Scientist: What surface of the target does this binder cover?

Colleague: Mainly the C-terminal helix and tail of a NUDIX hydrolase from unclassified Theionarchaea, along with neighbouring strands. The structures and binding changes here are all computed, not measured.

Scientist: The target sequence is: MKSYRNGYMEAAVFLFYRNGSILIEHRPGPEGKETFIPNGTVEDKDKGTEEDYRIAAMKREALEEMNAKITKFEYLTEYKVEEPKIWFYCYMVTGWEGEIPLYTIEEGKRFADLEWINLKEYKTYFHFQSALHMCEKLIDYLKERERRFILLL

The starting design, a 93-residue minibinder, is: EERREVSVEELLDYLDILDFDDEDTVERMFALIKKVLKKRAKESGLDEKIVKKIMKAMKEAVKKNKGDVQSTLRSQLEKLKRMSVEDLLAELQ

Structure prediction before any mutation:
Amino acid sequence: MKSYRNGYMEAAVFLFYRNGSILIEHRPGPEGKETFIPNGTVEDKDKGTEEDYRIAAMKREALEEMNAKITKFEYLTEYKVEEPKIWFYCYMVTGWEGEIPLYTIEEGKRFADLEWINLKEYKTYFHFQSALHMCEKLIDYLKERERRFILLL
Amino acid sequence: EERREVSVEELLDYLDILDFDDEDTVERMFALIKKVLKKRAKESGLDEKIVKKIMKAMKEAVKKNKGDVQSTLRSQLEKLKRMSVEDLLAELQ
Repeated sequence: MKSYRNGYMEAAVFLFYRNGSILIEHRPGPEGKETFIPNGTVEDKDKGTEEDYRIAAMKREALEEMNAKITKFEYLTEYKVEEPKIWFYCYMVTGWEGEIPLYTIEEGKRFADLEWINLKEYKTYFHFQSALHMCEKLIDYLKERERRFILLL
Repeated sequence: EERREVSVEELLDYLDILDFDDEDTVERMFALIKKVLKKRAKESGLDEKIVKKIMKAMKEAVKKNKGDVQSTLRSQLEKLKRMSVEDLLAELQ
């Protein structure tokens, strides 16, 4: 059963990051192919353990869709879409086991094509405000971490 | 005035997010690792020479791994979470 919170469908976004690049998906949409960040719907089965259910959903979906067993991540941001009503919880993922495939499969068919892009070029690829927000938050986070790193010496 | 202490966990986080094709970033990371090793050697009553040996071994390991700073240093820092500087040196040799 899909999880809802205050009328919003809940979804976990797993923003894979490595060496300046992020993983994006090109998937079918109502007006042709659309670009987004890998994500999956939170389900009621993700609840009922000691782990945060949003983290449980992220780990389950990443394994199922991406063949990725997440080992290192941080909460980055969230974003509420009003139409359709979706509440995205976005995690930056920097460690995982498994080989991420070139495409996903749904119902026995190739569904989304996966591509690593340079984070700096995110505006060229994304048009949804949610994805733009998540990339901008990642960029801000990375700038702050670099600033802190320089100051350590 | 004392500088803020940096942990192995923080260094591992930086290895996952910073650009290690940048020479300045690499040099800063090695300098920070050296600081961590010096503190641990002092706490264990060990001669600072052990730090020099470990640093040399880590740099050679990076060369052996085709200059892959990120994966090489991650492996060594993960070991520092579980073992002493003496044990780490023994493993590197």

Is binding tighter or looser after Y14L?

Colleague: Far looser, by prediction. In the binder's first helix, Y14 rests against target R145, F149 and L152 and hydrogen-bonds to the F149 backbone. Leucine lacks the ring and hydroxyl, but the variant cannot be placed reliably, so the cause is uncertain.

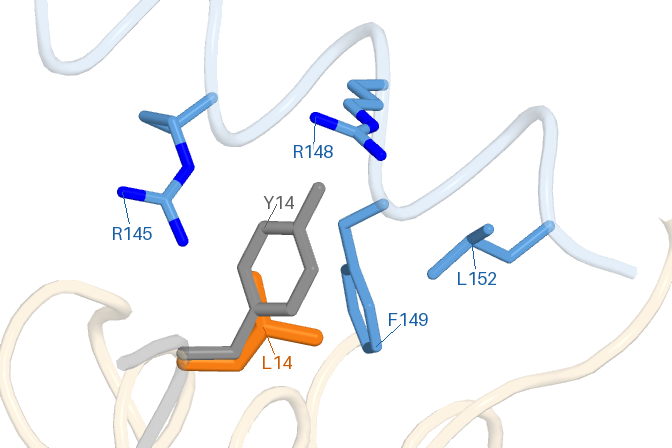
Y14L beside target R145, R148, F149 and L152, with the old side chain gray, the new one orange and target residues blue. Only one of the repeated predictions is pictured each time, with dashes for its possible hydrogen bonds; the description keeps to bonds found in a majority of the models.

Scientist: E10F/A31Y and the starting design bind about equally. True or false?

Colleague: False; the variant is predicted to bind worse. Originally, binder E10 in helix 1 grazes target R145, and A31 in helix 2 meets target L153. No dependable bound structure emerges with the two aromatics, and neither can be singled out.

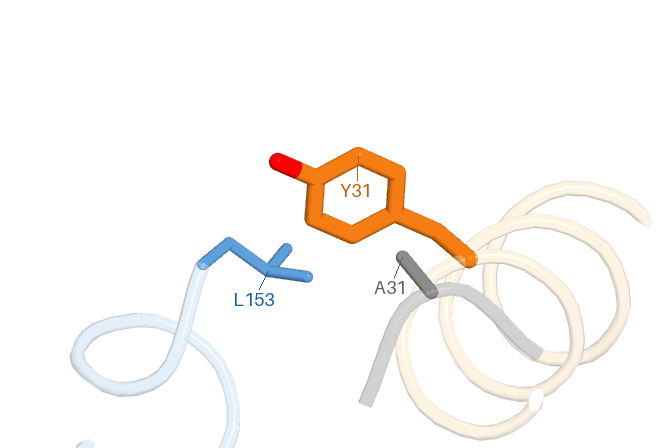
A31Y beside target L153.

Scientist: Would D16I/I17V hold the target more firmly?

Colleague: No, the modelled hold is about as firm. In helix 1, binder I16 still touches target K72 and T94 but loses the salt bridge to K72. Binder V17 keeps target L142 and R145 but loses a backbone hydrogen bond to target Y17. A new contact between binder Y14 and target R148 may compensate.

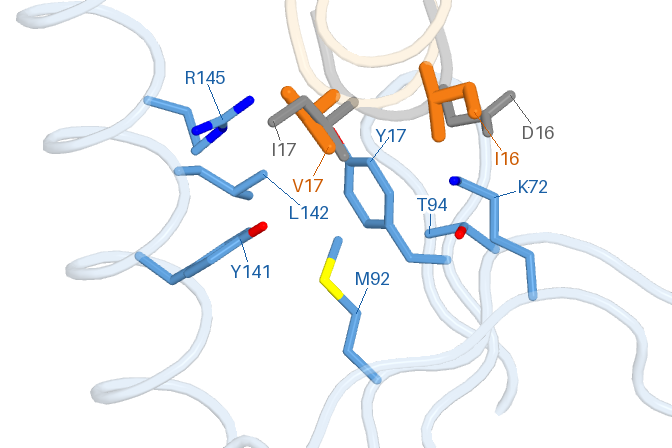
D16I/I17V among target Y17, K72, M92, T94, Y141, L142 and R145.

Scientist: How does Q70Y alter the interaction?

Colleague: It greatly enhances predicted binding, giving the best design so far. Binder Q70, in helix 4, has no lasting contact, whereas tyrosine lies against target R18 and N19. A binder loop also engages: L18 and F20 form backbone hydrogen bonds to target Y17 and N19, and D19 meets target G20. The broad ring plausibly steadies this whole edge.

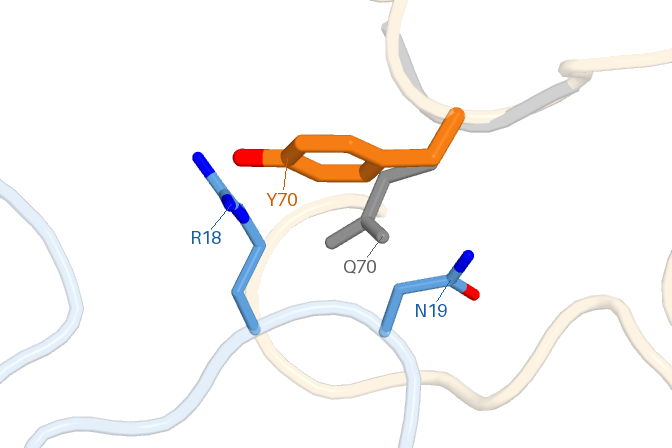
Q70Y beside target R18 and N19, with the old binder laid onto the new pose.

Scientist: Building on that, tighter or looser after D13E/D21N?

Colleague: Tighter in the prediction, and both mutations carry forward. In helix 1, binder D13's salt bridge to target K72 gives way to E13 brushing K72 and R145. In the binder loop, N21 now grazes target N19, which D19 also contacts. Removing a charge may settle this acidic loop, but neither mutation is isolated.

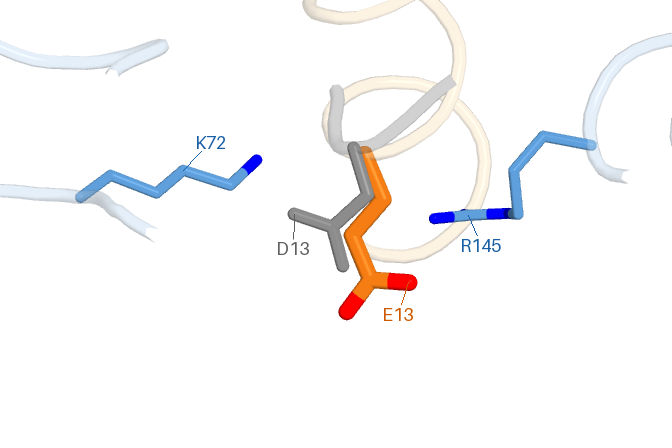
D13E beside target K72 and R145.

Scientist: Y14A binds about as well as the best design so far. True or false?

Colleague: True, as modelled. Alanine keeps target F149 but gives up R148 and L152. Meanwhile binder E13 gains a salt bridge to target R145, and binder D16 settles against target K72 and T94, perhaps offsetting the missing ring. Y14 stays.

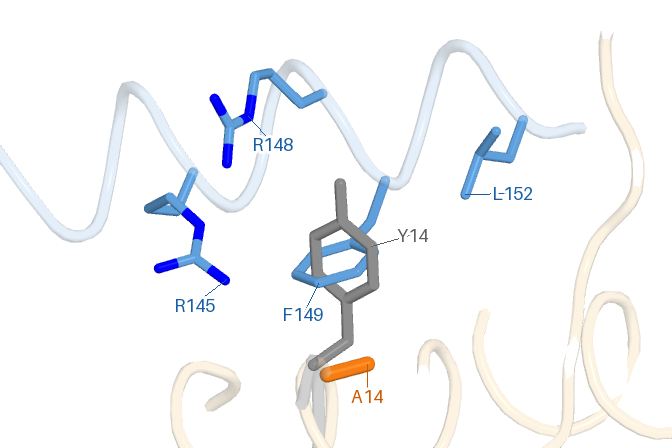
Y14A beside target R145, R148, F149 and L152.

Scientist: Would Y14F/R28L give a firmer hold?

Colleague: No, a far weaker one is predicted. Binder F14 retains tyrosine's contacts with target R148, F149 and L152. In helix 2, L28 keeps target F149 and L153 but loses I150, and binder A31 leaves L153. These modest losses do not readily explain so large a drop.

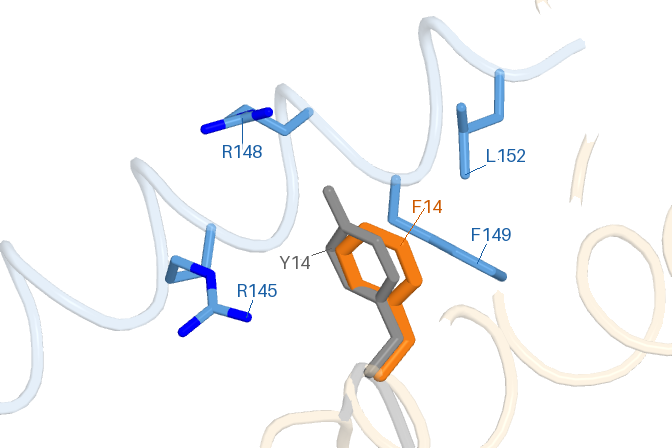
Y14F beside target R145, R148, F149 and L152.

Scientist: What does Y14Q/R28Y do to the interaction?

Colleague: The computed interaction is diminished. Binder Q14 loses target R148, while Y28 keeps arginine's partners, target F149, I150 and L153. Binder L18 and A31 also part from target E146 and L153, respectively. Either mutation could be responsible.

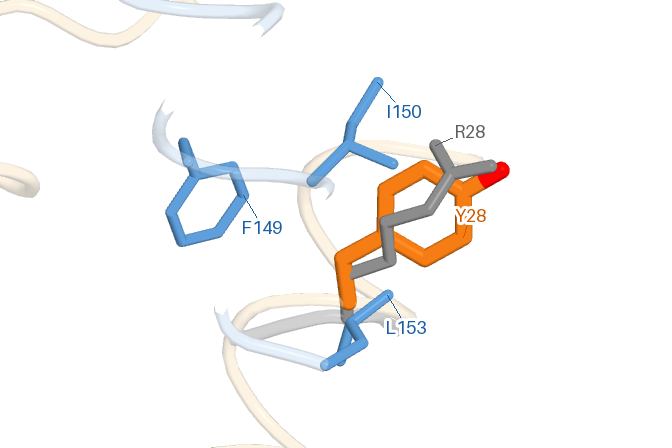
R28Y beside target F149, I150 and L153.

Scientist: Tighter or looser with R28L alone?

Colleague: Looser, by prediction. Leucine touches the same target F149, I150 and L153, so the contacts offer no explanation. Arginine's positive charge may suit the end of the target helix. The drop is smaller than with Y14F/R28L, suggesting that removing the Y14 hydroxyl costs something in that pair.

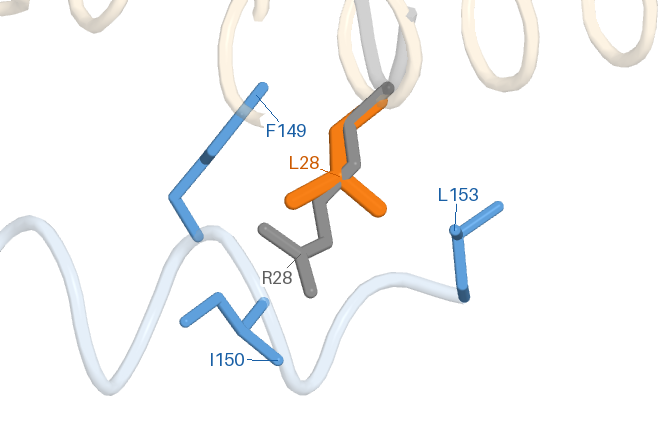
R28L beside target F149, I150 and L153.

Scientist: The reversal Y70Q leaves binding about equal. True or false?

Colleague: False; it is expected to bind worse. Glutamine only skims target R18 and N19, and binder L18 loses its backbone hydrogen bond to target Y17. That supports the idea that the ring helps seat the binder loop.

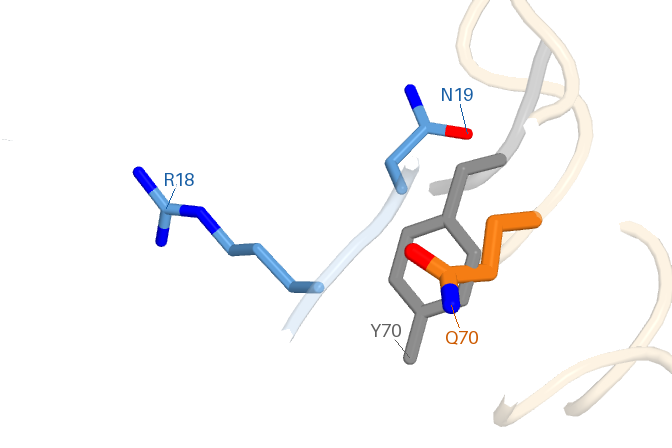
Y70Q beside target R18 and N19.

Scientist: Would the binder hold on more firmly with D22Y?

Colleague: No, about as firmly in the model. Binder loop residue D22 sits near target E146, another negative charge. Tyrosine removes that pairing and touches target K120, yet brings no clear benefit, so it is not kept.

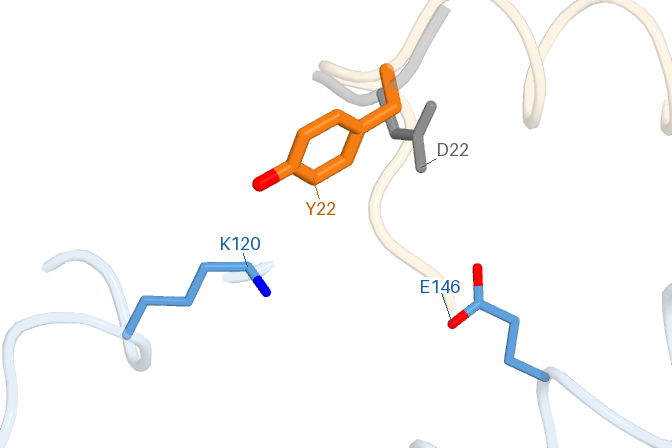
D22Y beside target K120 and E146.

Scientist: How does Y14M affect the interaction?

Colleague: It diminishes predicted binding. Methionine keeps target F149 but loses R148 and L152, while binder R28 gains a salt bridge to target E146. Alanine loses the same contacts at position 14 without a penalty, so lost packing alone cannot explain this.

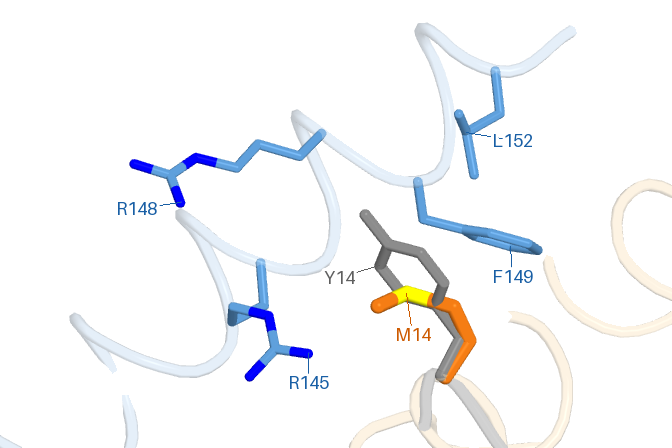
Y14M beside target R145, R148, F149 and L152.

Scientist: Tighter or looser after E1S/I17L?

Colleague: Tighter, as computed, making this the best design so far. Binder position 1 has no stable contact either way. In helix 1, L17 keeps target L142 and R145 and adds M92, though the backbone hydrogen bond to target Y17 goes. Leucine's branching may fit this largely nonpolar patch better, but its effect is not separated from that of E1S.

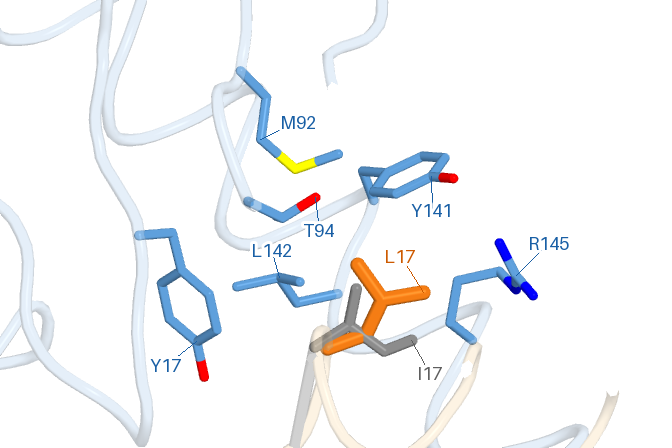
I17L among target Y17, M92, T94, Y141, L142 and R145.

Scientist: Y14H/F20Y binds about as well as that design. True or false?

Colleague: False; predicted binding is worse. Binder H14 keeps target R148, F149 and L152 but loses R145. In the loop, Y20 retains the backbone hydrogen bond to target N19 and now leans on that residue, while binder Y70 loses it. The two tyrosines may compete, though histidine could also be responsible.

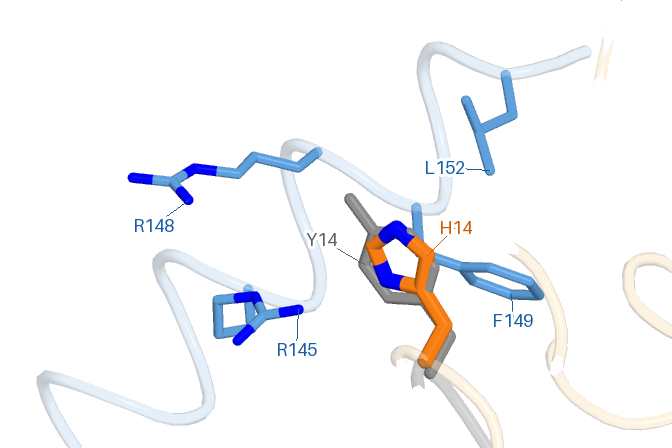
Y14H beside target R145, R148, F149 and L152.

Scientist: Would M29Y/L32Y grip more firmly?

Colleague: No, the expected grip is about the same. In binder helix 2, position 29 still meets target F149, and position 32 still meets F149, L152 and L153. Contacts elsewhere come and go. The rings seem tolerated but reach no new partners, and are not kept.

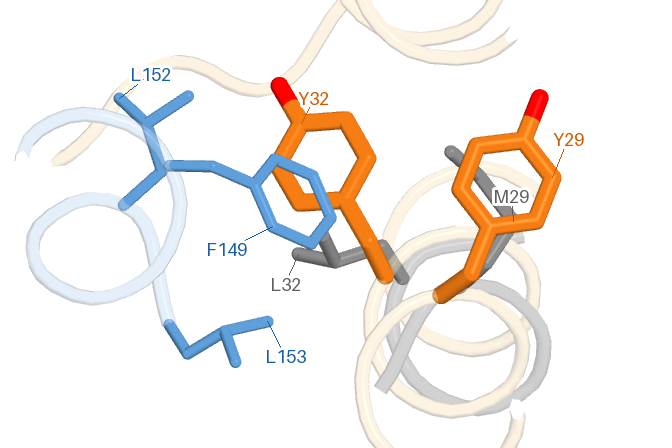
M29Y/L32Y beside target F149, L152 and L153.

Scientist: How does R4M/L18I change the interaction?

Colleague: It is greatly diminished in the prediction. Near the binder's N-terminus, R4 rests on target L152, which M4 scarcely reaches. Binder L18 contacts target E146 and F149 and hydrogen-bonds through its backbone to Y17; I18 merely brushes target Y17, N19 and G20. Binder Y70 also loses target R18 and N19. Branching close to the backbone may unseat the loop, though R4M could contribute.

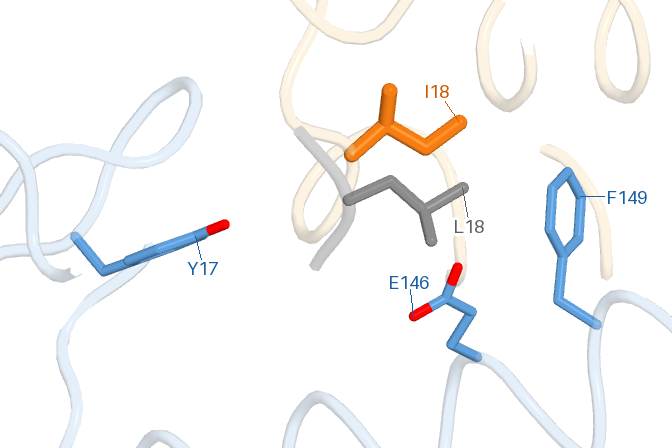
L18I beside target Y17, E146 and F149.

Scientist: Tighter or looser after V6I/F20Y?

Colleague: Looser, as modelled. Position 6, in the binder's N-terminal loop, touches target L152 either way. Binder Y20 again adds packing against target N19 while Y70 loses it. That repetition fits competition for N19, although F20Y never appears alone.

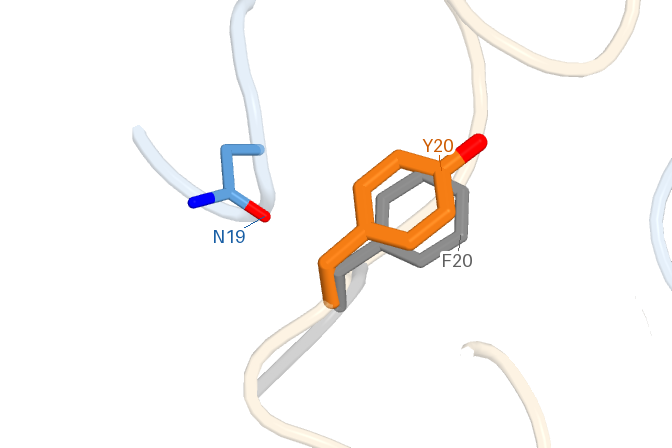
F20Y beside target N19.

Scientist: Which design is best overall?

Colleague: The one carrying E1S/D13E/I17L/D21N/Q70Y, with a confidently modelled interface and far better predicted binding than the start. Its sequence is: SERREVSVEELLEYLDLLDFNDEDTVERMFALIKKVLKKRAKESGLDEKIVKKIMKAMKEAVKKNKGDVYSTLRSQLEKLKRMSVEDLLAELQ

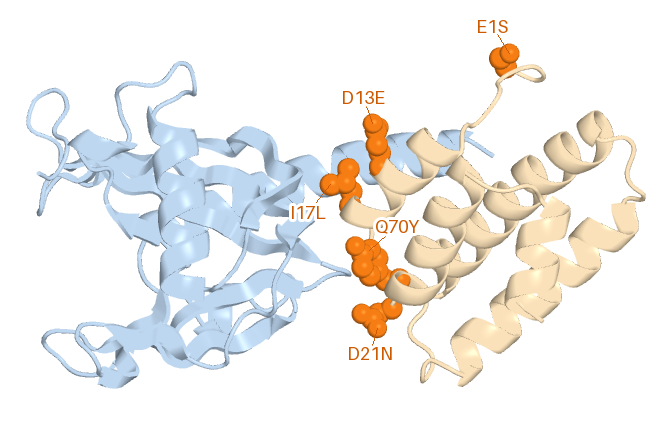
The whole final complex, with the target pale blue, the binder pale orange and side chains that differ from the start as orange spheres.

Scientist: So what does this target want from a binder?

Colleague: The predictions favor nonpolar packing around target F149, L152 and L153, supplied by binder Y14, L18, R28, M29, A31 and L32. Arginine does better than leucine at 28, while 29 and 32 together tolerate tyrosine. At 14, alanine roughly matches tyrosine but leucine and methionine fall short, so size alone is no guide.

The clearest predicted gain is tyrosine at binder position 70, against target R18 and N19, accompanied by backbone hydrogen bonds from binder L18 and F20. Paired mutations also support leucine at 17, facing target M92 and L142, and glutamate at 13 with neutral asparagine at 21. On similarly paired evidence, the predictions favor avoiding isoleucine at 18 and tyrosine at 20, both of which coincide with binder Y70 losing contact with the target.